# Designing a nanobody against a 14-3-3 protein from Trapa

The target is a 14-3-3 domain-containing protein from Trapa.

Target sequence: MVEAMKSVAKLNFELTVEERNLLSVGFKNVVGARRASWRILSSIEPKEESRGNKINAMRIKEYRQKVESELSNICGDIVSVLDGHLIPSATAGESRIFLL

Starting nanobody, numbered sequentially along its chain: QVQLVESGGGPVEAGGSLRLSCAASGRTFSINAMAWFRQAPGKEREFLSVLNRILEVSSIADSVKGRFTMSRDPAKITVYLQMNGLKPEDTAVYYCAAGRGFSVSDQYKPSYYDDWGQGTQVTVSS

All structures and binding outcomes here are computed predictions, not measurements.

## The CDR1 edge and the target's helical face

Binder R27, in CDR1, forms a salt bridge with target D83. Would an R27T variant outcompete the starting design, our incumbent? Plausibly not; they are predicted to be evenly matched, so the incumbent stays. T27 makes no lasting contact, which suggests that the bridge is worth little, as is common for charge pairs exposed to water.

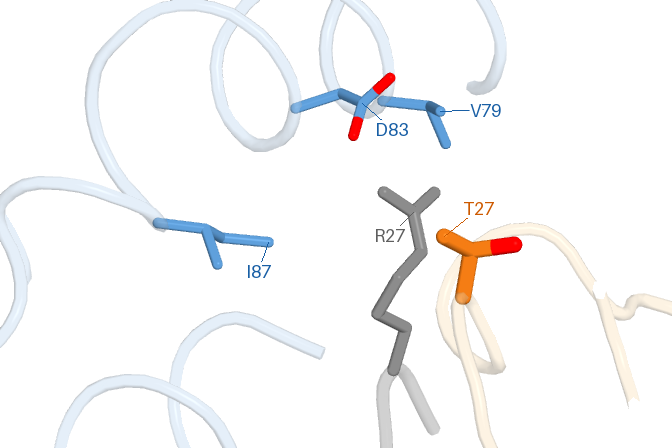
R27T near target V79, D83 and I87, with the old side chain gray, the new one orange and target residues blue. Here and below, any dashes link polar atoms that lie close in one sampled model; some don't hold up in repeat predictions, and the text doesn't count them.

Binder F29 rests against target V79 and L82, and binder S30 against V79. In CDR2, E56 forms salt bridges with target R35 and R39. Would you expect F29L+S30T+E56V to destabilise the complex? No, its predicted stability stays about the same. L29 meets target L82 and S95, T30 only grazes V79, and V56 lies against R35 without the bridges. These positions seem tolerant, although the swaps could offset one another.

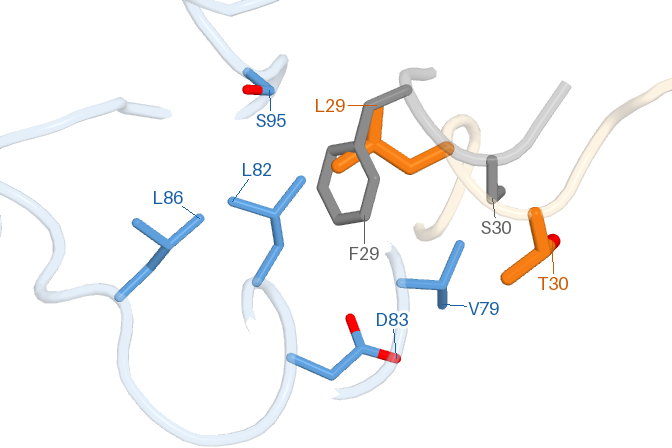
F29L and S30T near target V79, L82 and S95.

In CDR3, F102 lies across target E68, L71, S72 and C75. Does F102N make a better binder? No, it is predicted to make a poorer one. The variant cannot be placed reliably on the target, so its contacts are unknown. A small polar amide probably covers this stretch of helix less well than a nonpolar side chain.

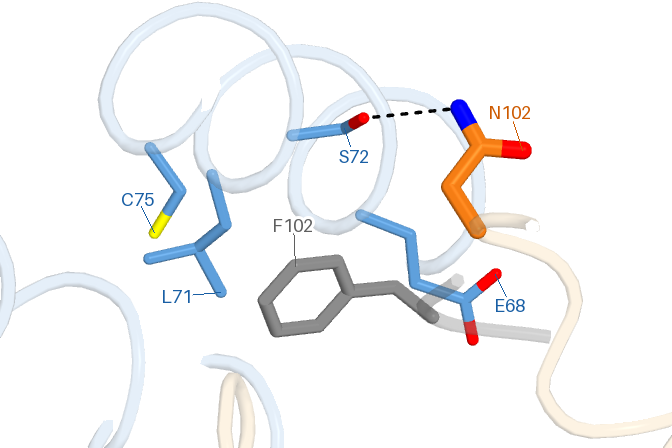
F102N near target E68, L71, S72 and C75.

Would S30W, which enlarges the binder residue touching target V79, help or hurt? Neither, really, according to the prediction. W30 still rests on V79 and finds no further partner, so the large ring apparently adds little useful surface.

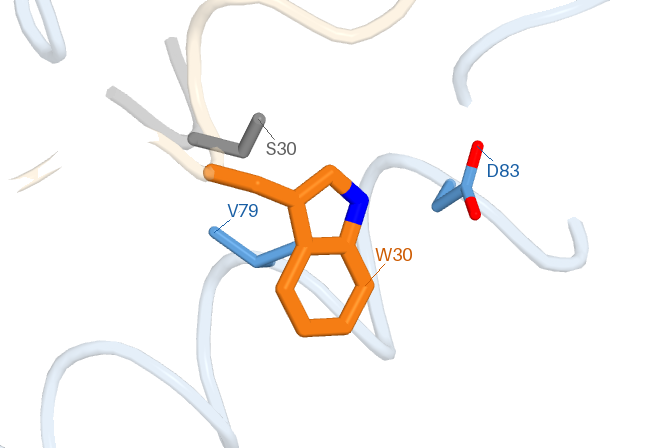
S30W near target V79 and D83.

## Around target W38 and its neighbouring helix

L55, in the binder's CDR2, leans on target W38. Would L55M outcompete the incumbent? Plausibly not; the two are modelled as about equal. M55 keeps W38 and reaches target L71, while binder I54 loses touch with target C75. Flexible, nonpolar methionine seems a fair substitute for leucine.

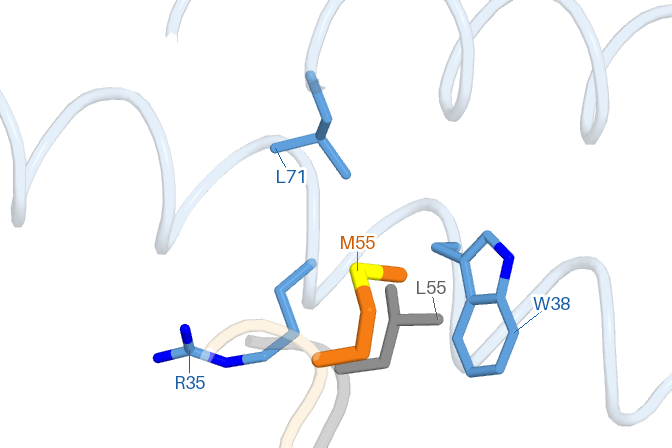
L55M near target R35, W38 and L71.

Binder F29 touches target V79 and L82, binder R53 has no steady partner, and binder V104 touches target W38. Would you expect F29L+R53S+V104I to destabilise the complex? Yes, it is predicted to be less stable. No dependable bound arrangement emerges, so contacts cannot explain the loss. F29L is tolerated in the earlier combination, but that does not tell us which swap is responsible here.

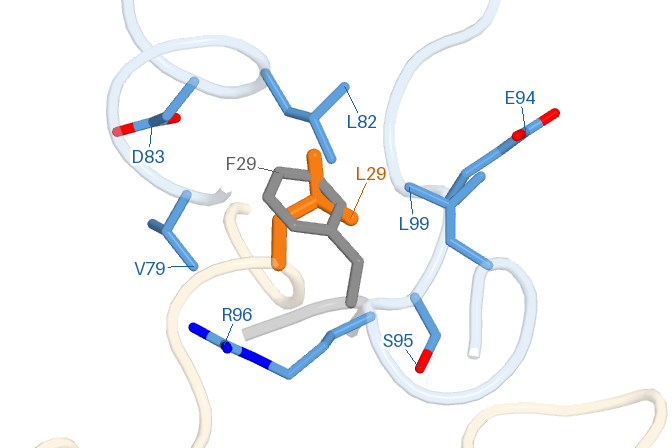
F29L near target V79, L82, S95 and R96.

Now F102D puts a negative charge where the binder's ring covers target E68, L71, S72 and C75. Is this version the better binder? No, it is predicted to be poorer, and its placement is uncertain. Like asparagine, aspartate gives up nonpolar surface, and it may also be repelled by target E68.

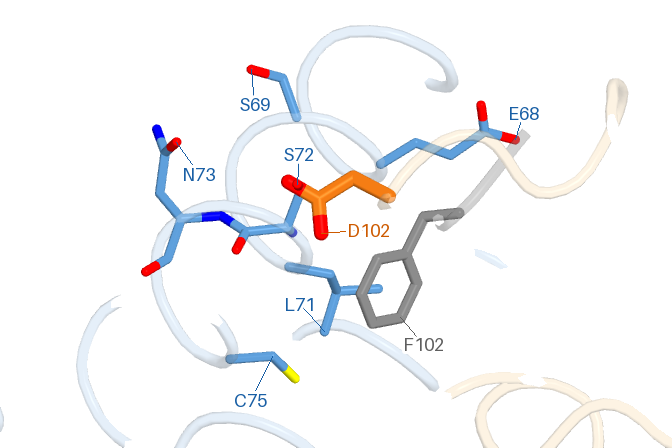
F102D, laid onto the incumbent's pose, near target E68, L71, S72 and C75.

Binder V104 touches only target W38. Would V104R help or hurt the interaction? It helps, by a large predicted margin, and this variant becomes the incumbent. R104 keeps W38, lies against target R64, forms a salt bridge with target E45 and makes a backbone hydrogen bond to target E68. Arginine's long stem probably preserves the packing while carrying its charge to an acid that valine cannot reach. That gain evidently outweighs the nearby positive charge of R64.

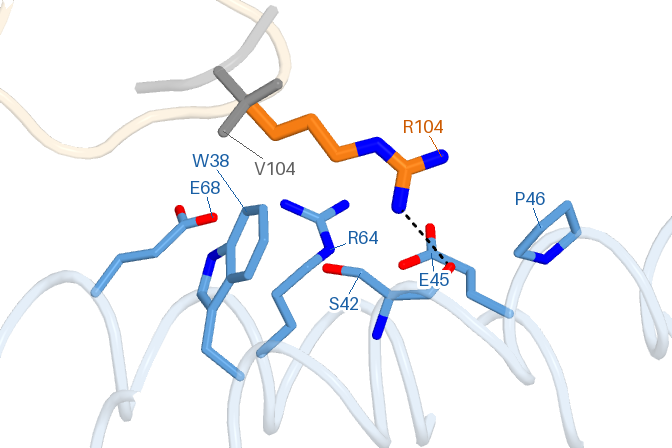
V104R near target W38, E45, R64 and E68.

## CDR2 and CDR3 at the interface

In this incumbent, binder R53 touches target L99 and hydrogen-bonds to its backbone. Would an R53Y variant win the competition for the target? Yes, it is predicted to, and it takes over as incumbent. Y53 settles against target L100, and binder N32 gains contact with target C75. Backbone hydrogen bonds disappear between binder L55 and E56 and target R39, and between binder R104 and target E68. The benefit may come from the new packing, or from removing a positive charge near the target's arginines.

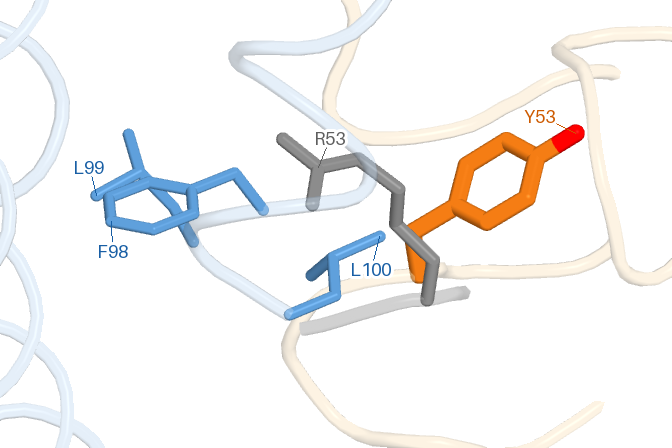
R53Y near target F98, L99 and L100.

Binder V57 touches target W38, binder F102 covers target E68, L71, S72 and C75, and binder S105 has no steady contact. Would you expect V57T+F102V+S105D to destabilise the complex? No, it is predicted to be stabilised, and all three swaps enter the incumbent.

T57 keeps W38, V102 keeps all its partners but C75, and binder I54 gains target L71. D105 forms a salt bridge with target R64 and a hydrogen bond with target Q65, despite sitting near the like charge of E68. Those polar contacts are an attractive explanation, but no variant isolates them. Position 102, at least, appears not to need a ring.

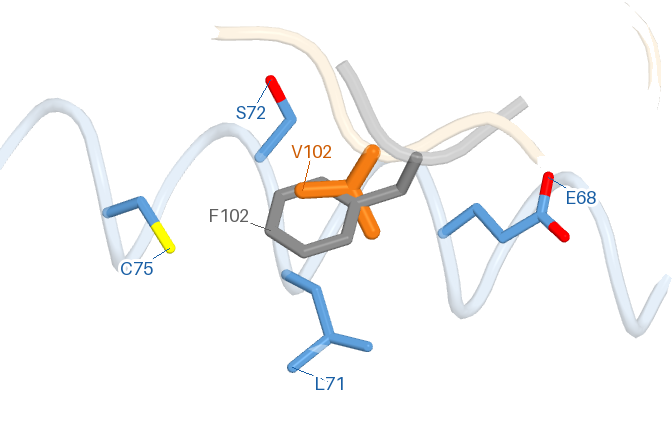
F102V near target E68, L71, S72 and C75.

Binder L55 still leans on target W38. Is the L55Y version a better binder than the incumbent? No, it is predicted to be far poorer. Y55 touches target W38 and L71, just as the tolerated methionine does, but binder N32 loses target C75 and framework residue I77 loses target R96. Perhaps the rigid ring levers other parts of the binder away, where a flexible chain can adapt.

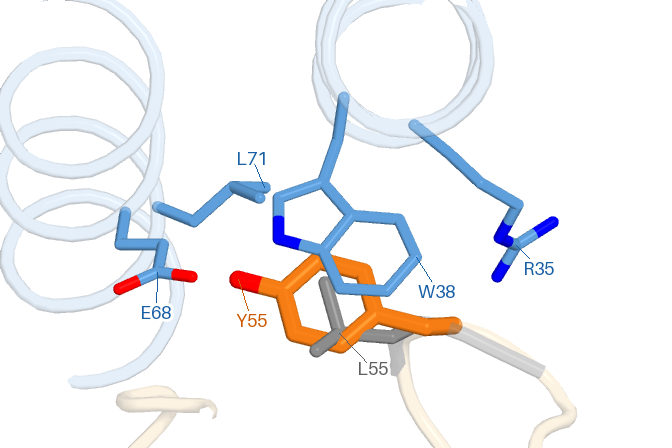
L55Y near target R35, W38, E68 and L71.

Binder R100, in CDR3, only brushes target S72. Would R100Y help or hurt? Neither, really; predicted binding is about the same. Y100 has no steady partner, so this position probably lies too far from the surface to matter much.

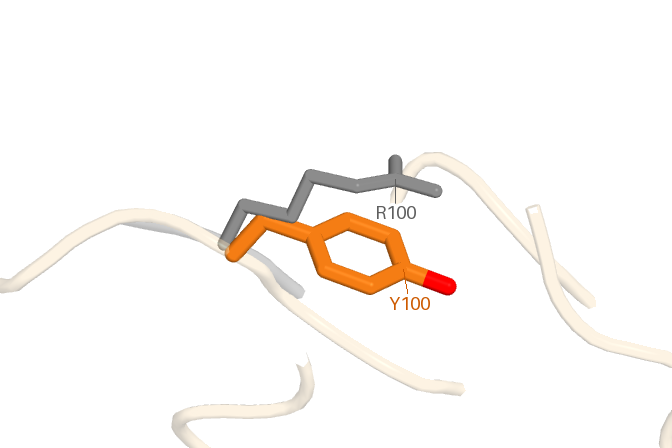
R100Y, with no target residue close enough to be drawn.

## Along the helix from target D83 to R64

Binder R27 retains its salt bridge to target D83. Would R27G, which removes the side chain altogether, outcompete the incumbent? Plausibly not; the prediction puts them level. G27 makes only glancing contact with target A92. Together with R27T, this suggests that the bridge is dispensable.

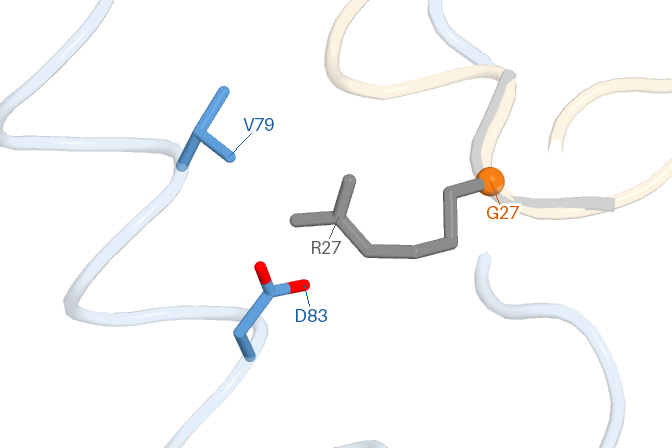
R27G near target V79 and D83.

Binder Y53 touches target L100, and binder V102 touches target E68, L71 and S72. Binder R104 lies against target W38 and R64, bridges to E45 and now hydrogen-bonds to S42. Would you expect Y53R+V102P+R104G to destabilise the complex? Yes, and the predicted loss is large.

R53 makes backbone-mediated hydrogen bonds with target R35 and L99, but P102 and G104 hardly reach the target. The binder shifts, and its F29, S30 and N32 lose target L82, V79 and C75, respectively. Undoing earlier gains at 53 and 104 probably costs much, and proline may distort the loop, but their shares cannot be separated.

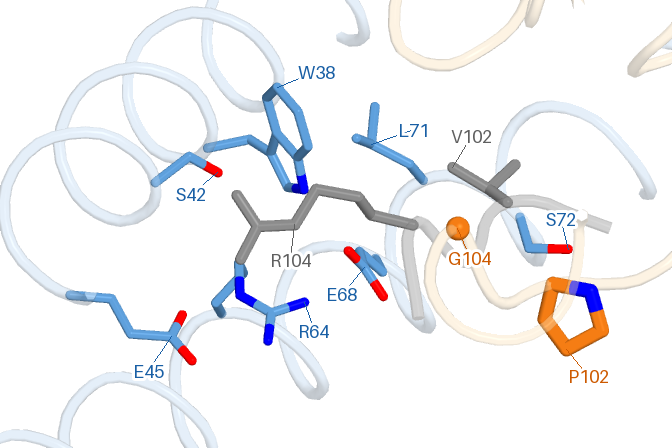
R104G and V102P near target W38, E45, R64, E68 and S72.

V102R places a positive charge where the binder's valine meets target E68, L71 and S72. Does that make a better binder? No, a far poorer one is predicted. R102 merely skims target E68, S69 and S72, with no salt bridge. Binder Y53 and S103 gain hydrogen bonds to target R35 and E68, respectively, yet the same CDR1 contacts disappear as in the previous variant. With asparagine and aspartate also losing, this site seems to want nonpolar packing, whatever the charge on E68 might suggest.

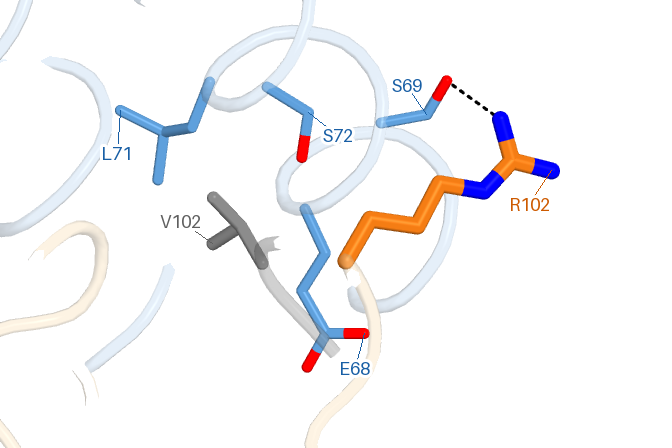
V102R near target E68, S69, L71 and S72.

Binder S30 touches target V79. Binder I54 nestles against target L71 and C75 and makes a backbone hydrogen bond to R35, while binder D105 pairs with target R64 and Q65. Would S30T+I54S+D105E help or hurt? It hurts predicted binding badly.

T30 keeps V79, whereas S54 keeps only the backbone bond. E105 holds its partners but lies near the negative charges of target E45 and E68, and binder R104 loses its bond to target S42. Since S30T is tolerated in another combination, lost packing at 54 and repulsion at 105 are the likelier causes, though neither is tested alone.

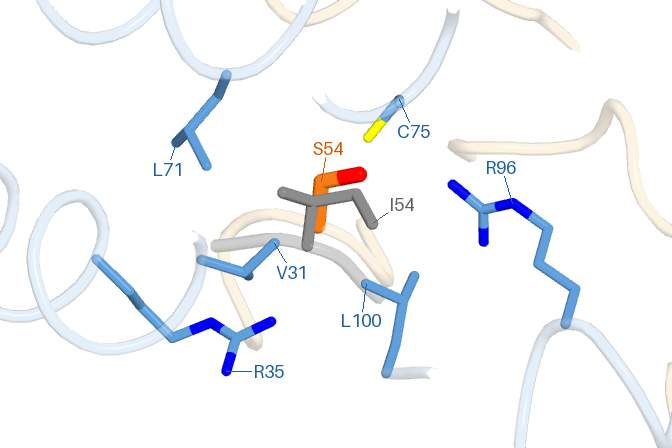
I54S near target V31, R35, L71 and C75.

## Target C75, L100 and W38

Binder N32 touches target C75 and hydrogen-bonds to target R96. Would you expect N32T to destabilise the complex? No, computed stability is about the same. T32 keeps C75 without the bond to R96. Binder V102 gains a backbone hydrogen bond to target S72, while binder R104 loses its bond to target S42. These changes may balance, or each may count for little.

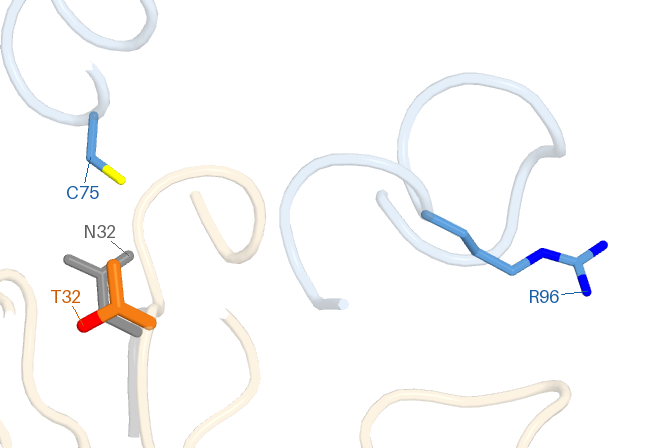
N32T near target C75 and R96.

Binder Y53 rests on target L100. Is the Y53M version the better binder? No, they are predicted to be on par. M53 gives up L100 and only grazes target R35, and binder R104 again loses target S42. The earlier gain from R53Y may therefore owe more to removing arginine than to any contact of the tyrosine.

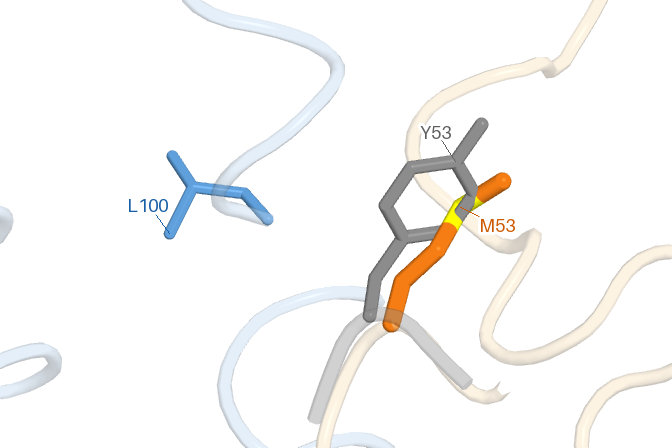
Y53M near target L100.

L55I changes only the branching of the binder side chain on target W38. Does it make a better binder? No, it is predicted to make a poorer one. I55 still touches W38, binder Y53 gains a backbone hydrogen bond to target R35, and binder R104 loses target S42. That loss also occurs in evenly matched variants, so the contacts do not explain the result. Branching next to the backbone may fit less well than leucine or methionine does.

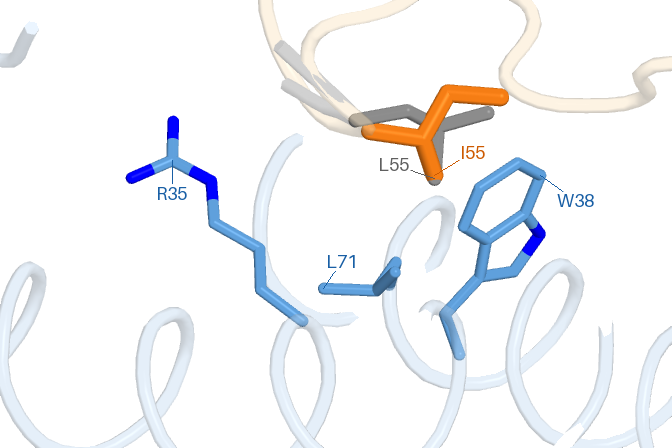
L55I near target R35, W38 and L71.

## The whole interface

The best design carries R53Y+V57T+F102V+V104R+S105D. It is predicted to bind far better than the start, with a confidently modelled interface.

Final sequence: QVQLVESGGGPVEAGGSLRLSCAASGRTFSINAMAWFRQAPGKEREFLSVLNYILETSSIADSVKGRFTMSRDPAKITVYLQMNGLKPEDTAVYYCAAGRGVSRDDQYKPSYYDDWGQGTQVTVSS

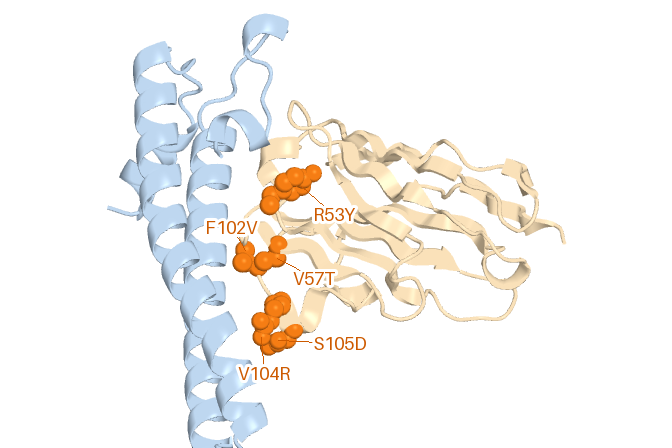
The final complex, with the target pale blue, the binder pale orange and the side chains that differ from the start as orange spheres.

What does this target want from a binder? Most clearly, the predictions favor arginine at binder 104, which combines packing on target W38 with a salt bridge to E45. Aspartate at binder 105 complements target R64 and Q65, though its benefit is seen only alongside other swaps.

They also favor nonpolar side chains of suitable shape: valine or phenylalanine at binder 102 against target L71, leucine or methionine at binder 55 against target W38, and probably isoleucine at binder 54 against target L71 and C75. At binder 53, a sizeable uncharged residue, tyrosine or methionine, does well. Binder positions 27, 30, 32 and 100 tolerate the single swaps tried, although CDR1 loses contacts in several of the poorest variants.

The predictions argue against polar or charged residues at binder 102, tyrosine or isoleucine at 55, and combinations that strip away the packing at 54 or the long side chain at 104.